Designing a minibinder against a bacterial DUF3077 family protein

The starting design is an 82-residue minibinder with three helices, and it has no clearly predicted way of sitting on its target, a bacterial DUF3077 family protein. Nothing here is measured: all structures and effects on binding are computed.

Target sequence: MDRNTFIANLHRIGSGAAADGQPWPERHQLPGRCLALADADCALSGLRVVLEMLLAAERTRQNGEPEQYVGDRVMEGLVMACQSLCAQAVGRLQPEG

Starting design: SEREEVAREVLDTLGRLISQLARAIGDGNMEAVEDYIRRFREFDSLVSNFPLVNERAKRAVRAIVAQAISFGREFLRRMRAQ

Computed backbone of the complex, before any changes:
């Protein structure tokens, strides 16, 4: 698979549309569920911030001087933070019972 | 460079999938959650098989995808039990 095909596949997978290309319905309101999902949304928002930091670190590596580079150990730490935040989001969805 | 562009696209797509899964769960849309689980699997397969993604990144993606799929499956289990 060449790079352009790989990137095109990523763009298709990351689309916000349904598999048939139609928009998903906007909302379903389940009151007790909404509270649990708000807690999970806080954890996932933190994950988005960490992912933005990973992207910024990669762009610095592309465009910066070597002394500006984020080292392998820091990159691994950011990935591990992503894993931890994802686990927190899953935990927030667990009911008390 | 090619590696840097690929890494950027991988991280961008991972972030989008996580956000979209969270939105689908917040909306209570079981069909969308099922579809995003399938997309997470396809994403892991594409990344795992592409030579310009380093092995550390492949392992990290796999771990994050596994957690995201577990997240979606737990939501589906709870909704079906209701």
């Amino acid at each position: 698979m060449d790079r352009n095909t790989f990137i095109a596949n990523l763009h298709r997978i990351g689309s916000g549309a349904a598999a048939d290309g139609q928009p998903w319905p906007e909302r379903h309101q389940l009151p007790g569920r909404c509270l649990a999902l708000a807690d999970a949304d806080c954890a996932l928002s933190g994950l988005r911030v960490v992912l933005e930091m990973l992207l910024a670190a990669e762009r610095t590596r592309q465009n910066g001087e070597p002394e500006q580079y984020v080292g392998d150990r820091v990159m691994e730490g950011l990935v591990m933070a992503c894993q931890s935040l994802c686990a927190q989001a899953v935990g927030r969805l667990q009911p008390e019972g | 460079s090619e590696r840097e562009e690929v890494a950027r696209e991988v991280l961008d797509t991972l972030g989008r999938l996580i956000s979209q899964l969270a939105r689908a769960i917040g909306d209570g849309n079981m069909e969308a959650v099922e579809d995003y689980i399938r997309r997470f699997r396809e994403f892991d397969s594409l990344v795992s098989n592409f030579p310009l993604v380093n092995e550390r990144a492949k392992r990290a993606v796999r771990a994050i995808v596994a957690q995201a799929i577990s997240f979606g499956r737990e939501f589906l289990r709870r909704m079906r039990a209701q």

Each variant makes one or more swaps in the reference, the best binder so far, which is initially the starting design. Residues belong to the binder unless attributed to the target.

Is the target predicted to be bound less tightly after D35A? No, about equally tightly. The binder has no settled placement with either aspartate or alanine at this helix 2 position, and the swap is not kept.

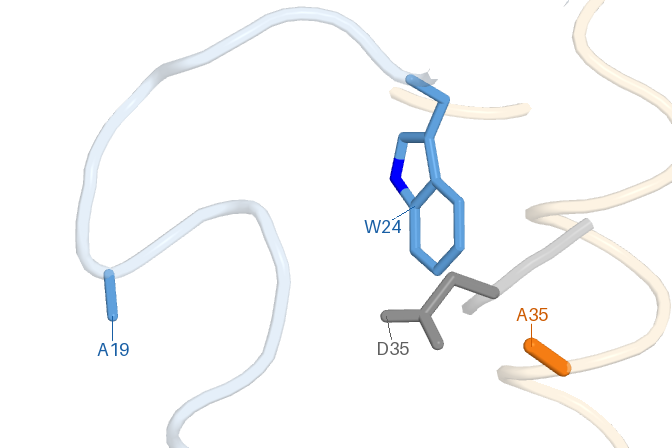
D35A near target A19 and W24, with the old side chain gray, the new one orange and target residues blue. Here and below, any dashes link polar atoms that lie close in one sampled model; the discussion ignores those that don't recur across predictions.

Does F43P improve or worsen predicted binding? It worsens it and is dropped. Neither version docks reliably, but proline lacks the backbone hydrogen that helices use for hydrogen bonding, so it may disrupt helix 2.

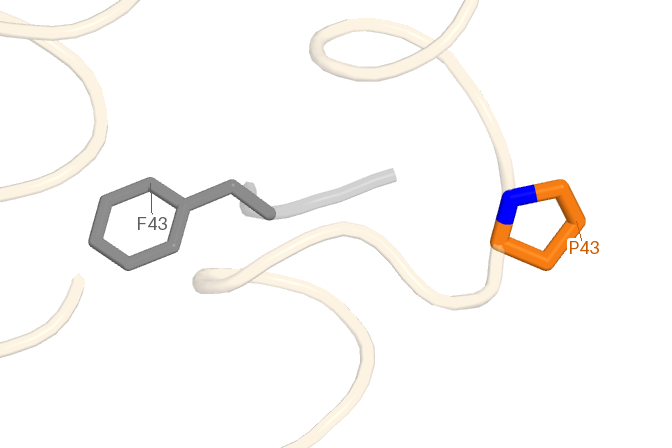
F43P, with the old binder laid onto the new pose and no target residue close enough to draw.

Is S1Q+E9H+N29F predicted to bind better, worse or the same as the reference? Worse. These swaps alter loop positions 1 and 29 and remove a negative charge from helix 1. With no dependable contacts before or after, none can be singled out, and all are dropped.

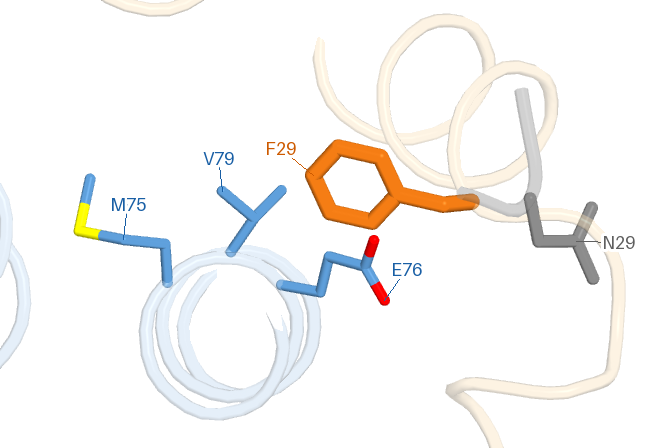
N29F near target M75, E76 and V79, with the old binder laid onto the new pose.

Should we expect looser binding after E4N+A60V+F75Y? No, about the same. This variant does find a placement: N4 in helix 1 grazes target R59, Q62 and N63, while in helix 3, V60 rests against the hydrophobic target L54 and V79 and Y75 makes no lasting contact. These contacts bring no clear advantage, so the reference stands.

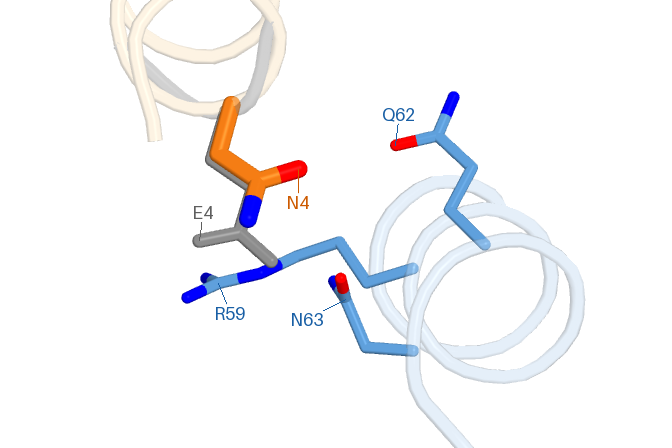
E4N near target R59, Q62 and N63, with the old binder overlaid on the new pose.

Does R8W help or hurt predicted binding? Neither; it looks neutral. Trading a positive charge for a large aromatic group in helix 1 leaves the placement uncertain, and the swap is not kept.

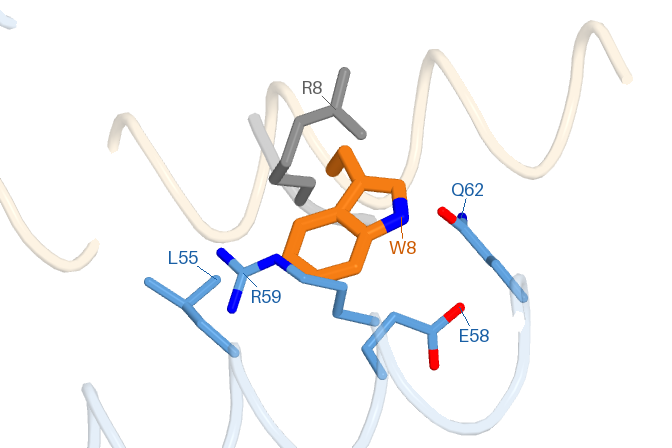
R8W near target L55, E58, R59 and Q62.

Is N54S better, worse or the same for predicted binding? Far better. The binder now takes a definite position, with S54 in a loop hydrogen bonding to target E58. Serine's short side chain may set its hydroxyl against that carboxylate in a way asparagine cannot match. This variant becomes the reference.

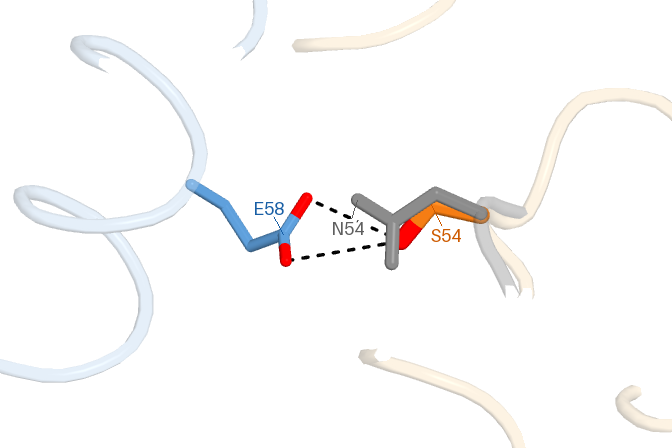
N54S near target E58, with the old binder overlaid on the new pose.

Is the target expected to be held less tightly after I25V? Yes, far less tightly. I25 in helix 1 lies against target L93, and with valine the binder loses its defined placement. Valine is only one carbon smaller, which suggests that reach matters at this hydrophobic contact. I25 stays.

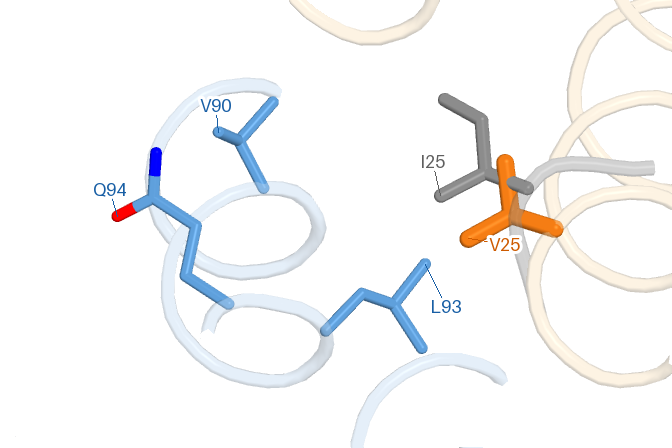
I25V near target V90, L93 and Q94.

Does A22L improve or worsen modelled binding? It worsens it greatly. A22 in helix 1 only brushes target L44, V90 and L93, and with leucine no reliable docking remains. Although those neighbors are hydrophobic, there is probably too little room for a larger side chain. A22 stays.

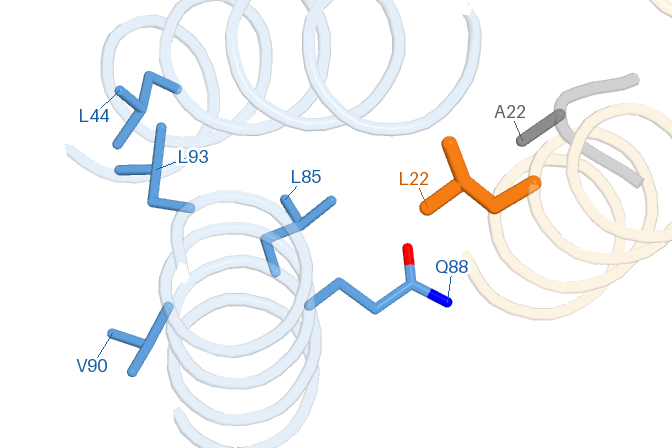
A22L near target L44, L85, Q88, V90 and L93.

Is F50H predicted to bind better, worse or the same? Far worse. Loop residue F50 nestles against target D2, R3 and F6, whereas the histidine variant has no clear placement. A smaller, more polar ring is plausibly a poor partner for target F6, and F50 is retained.

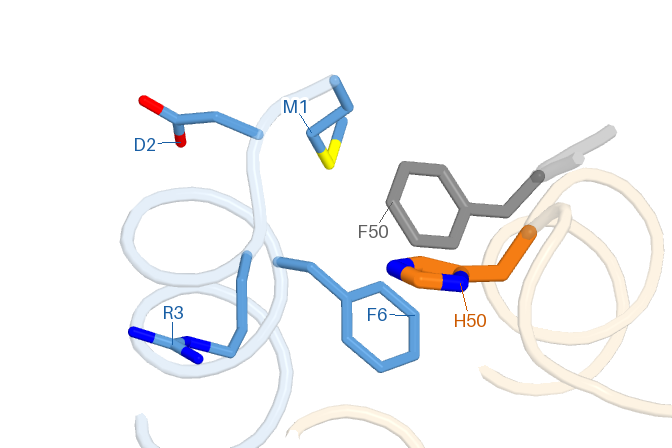
F50H near target M1, D2, R3 and F6.

Will predicted binding be looser after G15F+D27M+D35V? No, tighter, and this becomes the reference. In helix 1, G15 only skims target R48 and L51, while F15 presses against both and against target L44 and L47, a leucine-rich patch suited to an aromatic ring. Position 27 trades slight contact with target R27 and H28 for slight contact with target E26, and position 35 loses its packing against target W24.

Elsewhere, D12 gains a salt bridge to target R48 and L21 meets target V90, though R8 now lies near the like charge of target R48. This variant alone cannot show which swap is responsible.

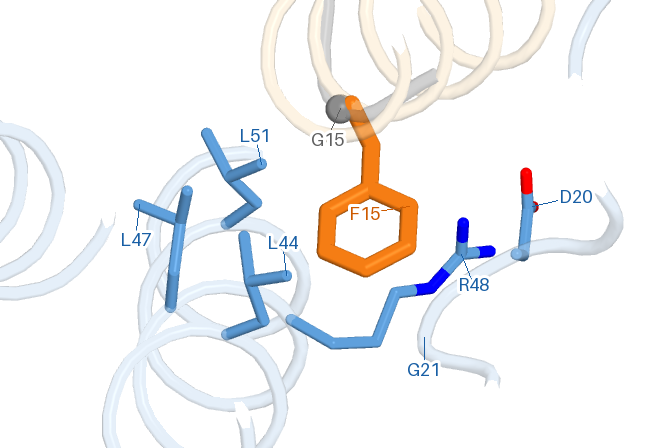
G15F near target D20, G21, L44, L47, R48 and L51.

Does M27D help or hurt modelled binding? Neither. M27 grazes target E26 and D27 grazes target W24, while R23 gains hydrogen bonds to the backbone of target Q22 and P23. Methionine therefore seems unnecessary for the preceding gain, but it remains in the reference.

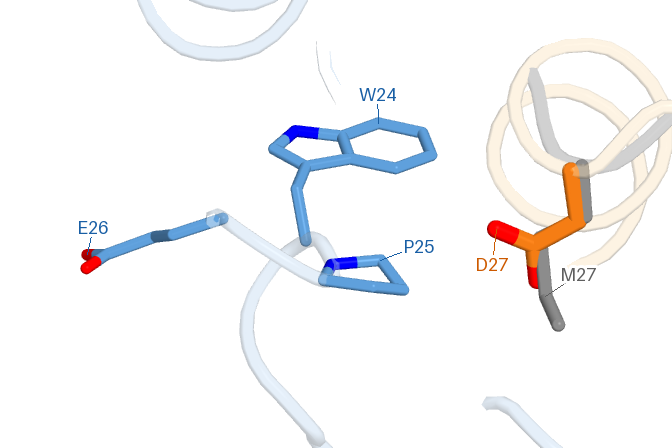
M27D near target W24, P25 and E26.

Is R8W, made in the current reference, better, worse or the same for predicted binding? Worse. Tryptophan keeps the contact with target L55 and removes the like-charge pairing with target R48, but forfeits the salt bridge to target E52. E4 also loses a backbone hydrogen bond to target Q62. The salt bridge may matter only once the binder is docked, which would fit the earlier neutral result. R8 stays.

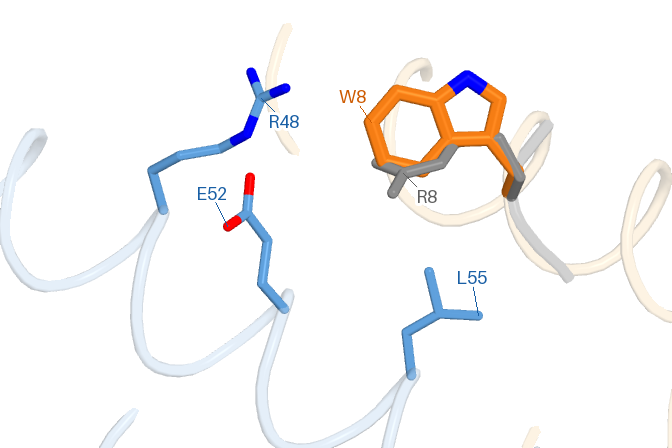
R8W near target R48, E52 and L55.

Is the target predicted to be bound less tightly after E4D+F15G+F50Y? Yes, far less, and none is kept. The shorter D4 still touches target R59 and hydrogen bonds to target N63, but lacks E4's salt bridge to target R59 and backbone hydrogen bond to target Q62. G15 leaves the leucine patch mostly uncovered. Y50 still lies against target F6, but replaces packing against target D2 and R3 with a hydrogen bond to the latter's backbone. Any of these changes could contribute.

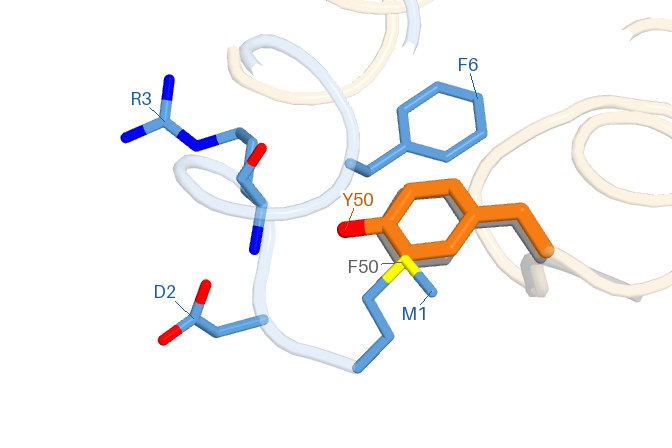
F50Y near target M1, D2, R3 and F6.

Does F15G alone improve or worsen predicted binding? It worsens it, so F15 stays. Glycine keeps only a faint contact with target L51, L11 shifts from target L51 to target L54, and D12 loses its salt bridge to target R48. The ring thus appears to cover the patch and help position its neighbors. The drop is smaller than with E4D+F15G+F50Y, suggesting that E4D, F50Y or both carry an additional cost.

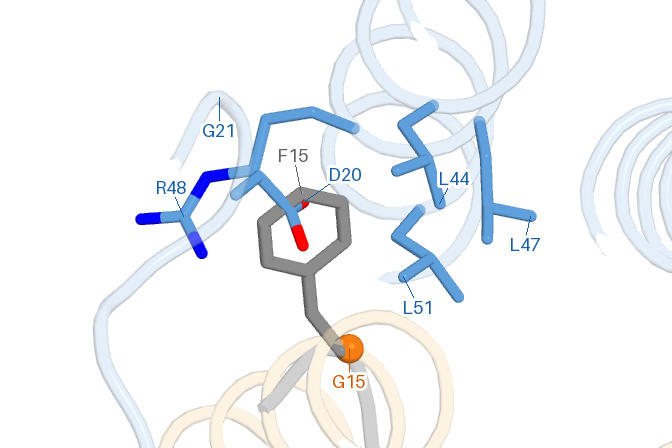
F15G near target D20, G21, L44, L47, R48 and L51.

Is D12E expected to bind better, worse or the same? About the same. Either acid in this helix 1 position forms a salt bridge with target R48 while lying near the like charge of target E52, so length seems unimportant. D12 stays.

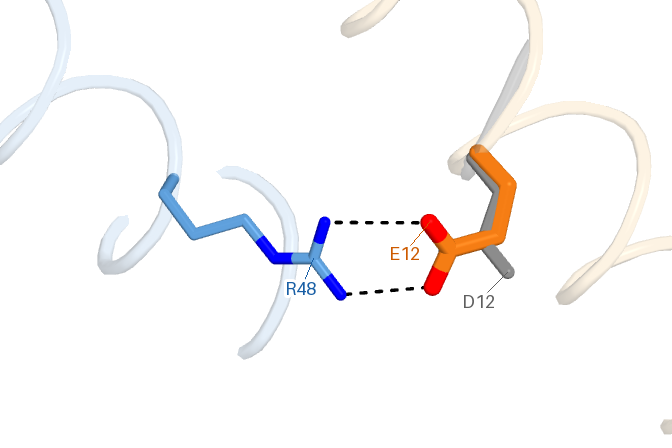
D12E near target R48.

Will modelled binding be looser after V35D? No, tighter, and the swap is kept. Neither residue touches the target steadily here, so direct contacts do not explain the gain. Elsewhere, R16 meets target G14, I25 reaches target Q94 and the G26 backbone hydrogen bonds to target R27, while L21, F71 and F75 give up contacts. Aspartate may suit an exposed site better than valine, although alanine made no clear difference in the undocked starting design.

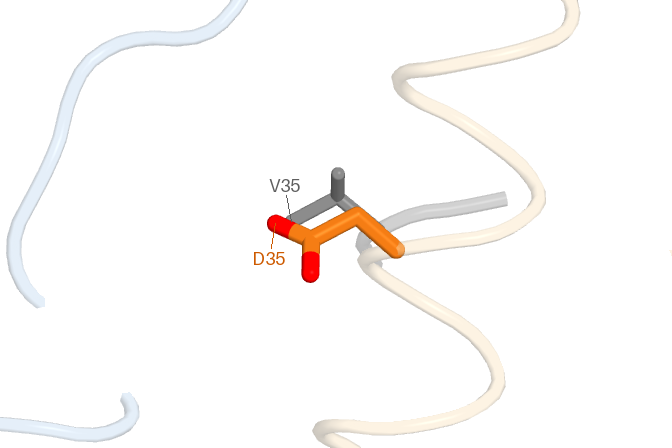
V35D, with no target residue close enough to draw.

The best design overall carries G15F+D27M+N54S. It is predicted to bind far better than the start, with a well-defined interface.

Final design: SEREEVAREVLDTLFRLISQLARAIGMGNMEAVEDYIRRFREFDSLVSNFPLVSERAKRAVRAIVAQAISFGREFLRRMRAQ

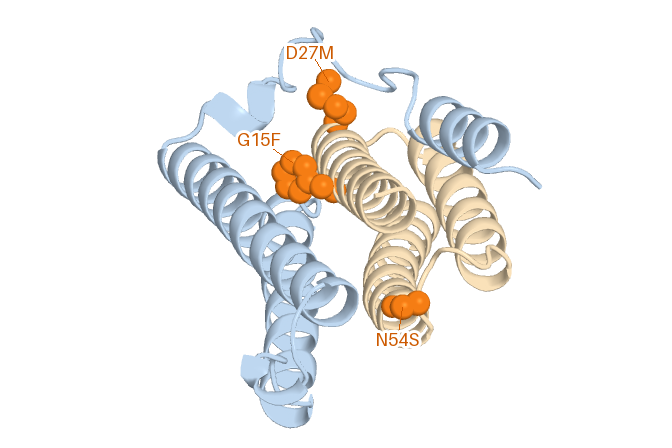
The whole final complex, with the target pale blue, the binder pale orange and side chains that differ from the start as orange spheres.

What does this target want from a binder? The predictions favor closely fitted hydrophobic side chains along helix 1: a large ring at position 15 against target L47, R48 and L51, a small alanine at 22, and isoleucine at 25 reaching target L93. In the loop between helices 2 and 3, they favor phenylalanine at 50 against target F6 and serine at 54 bonding to target E58. F43 against target L10 and I13, and F71 against target A87 and V90, extend the modelled interface, though no variant isolates those contacts.

The predictions also favor complementary charges: arginine at 8 for target E52, and either acid at 12 for target R48. Position 27 accepts methionine or aspartate, while 35 does better with aspartate than valine. They disfavor glycine at 15, leucine at 22, valine at 25, histidine at 50, proline at 43 and, in a docked binder, tryptophan at 8.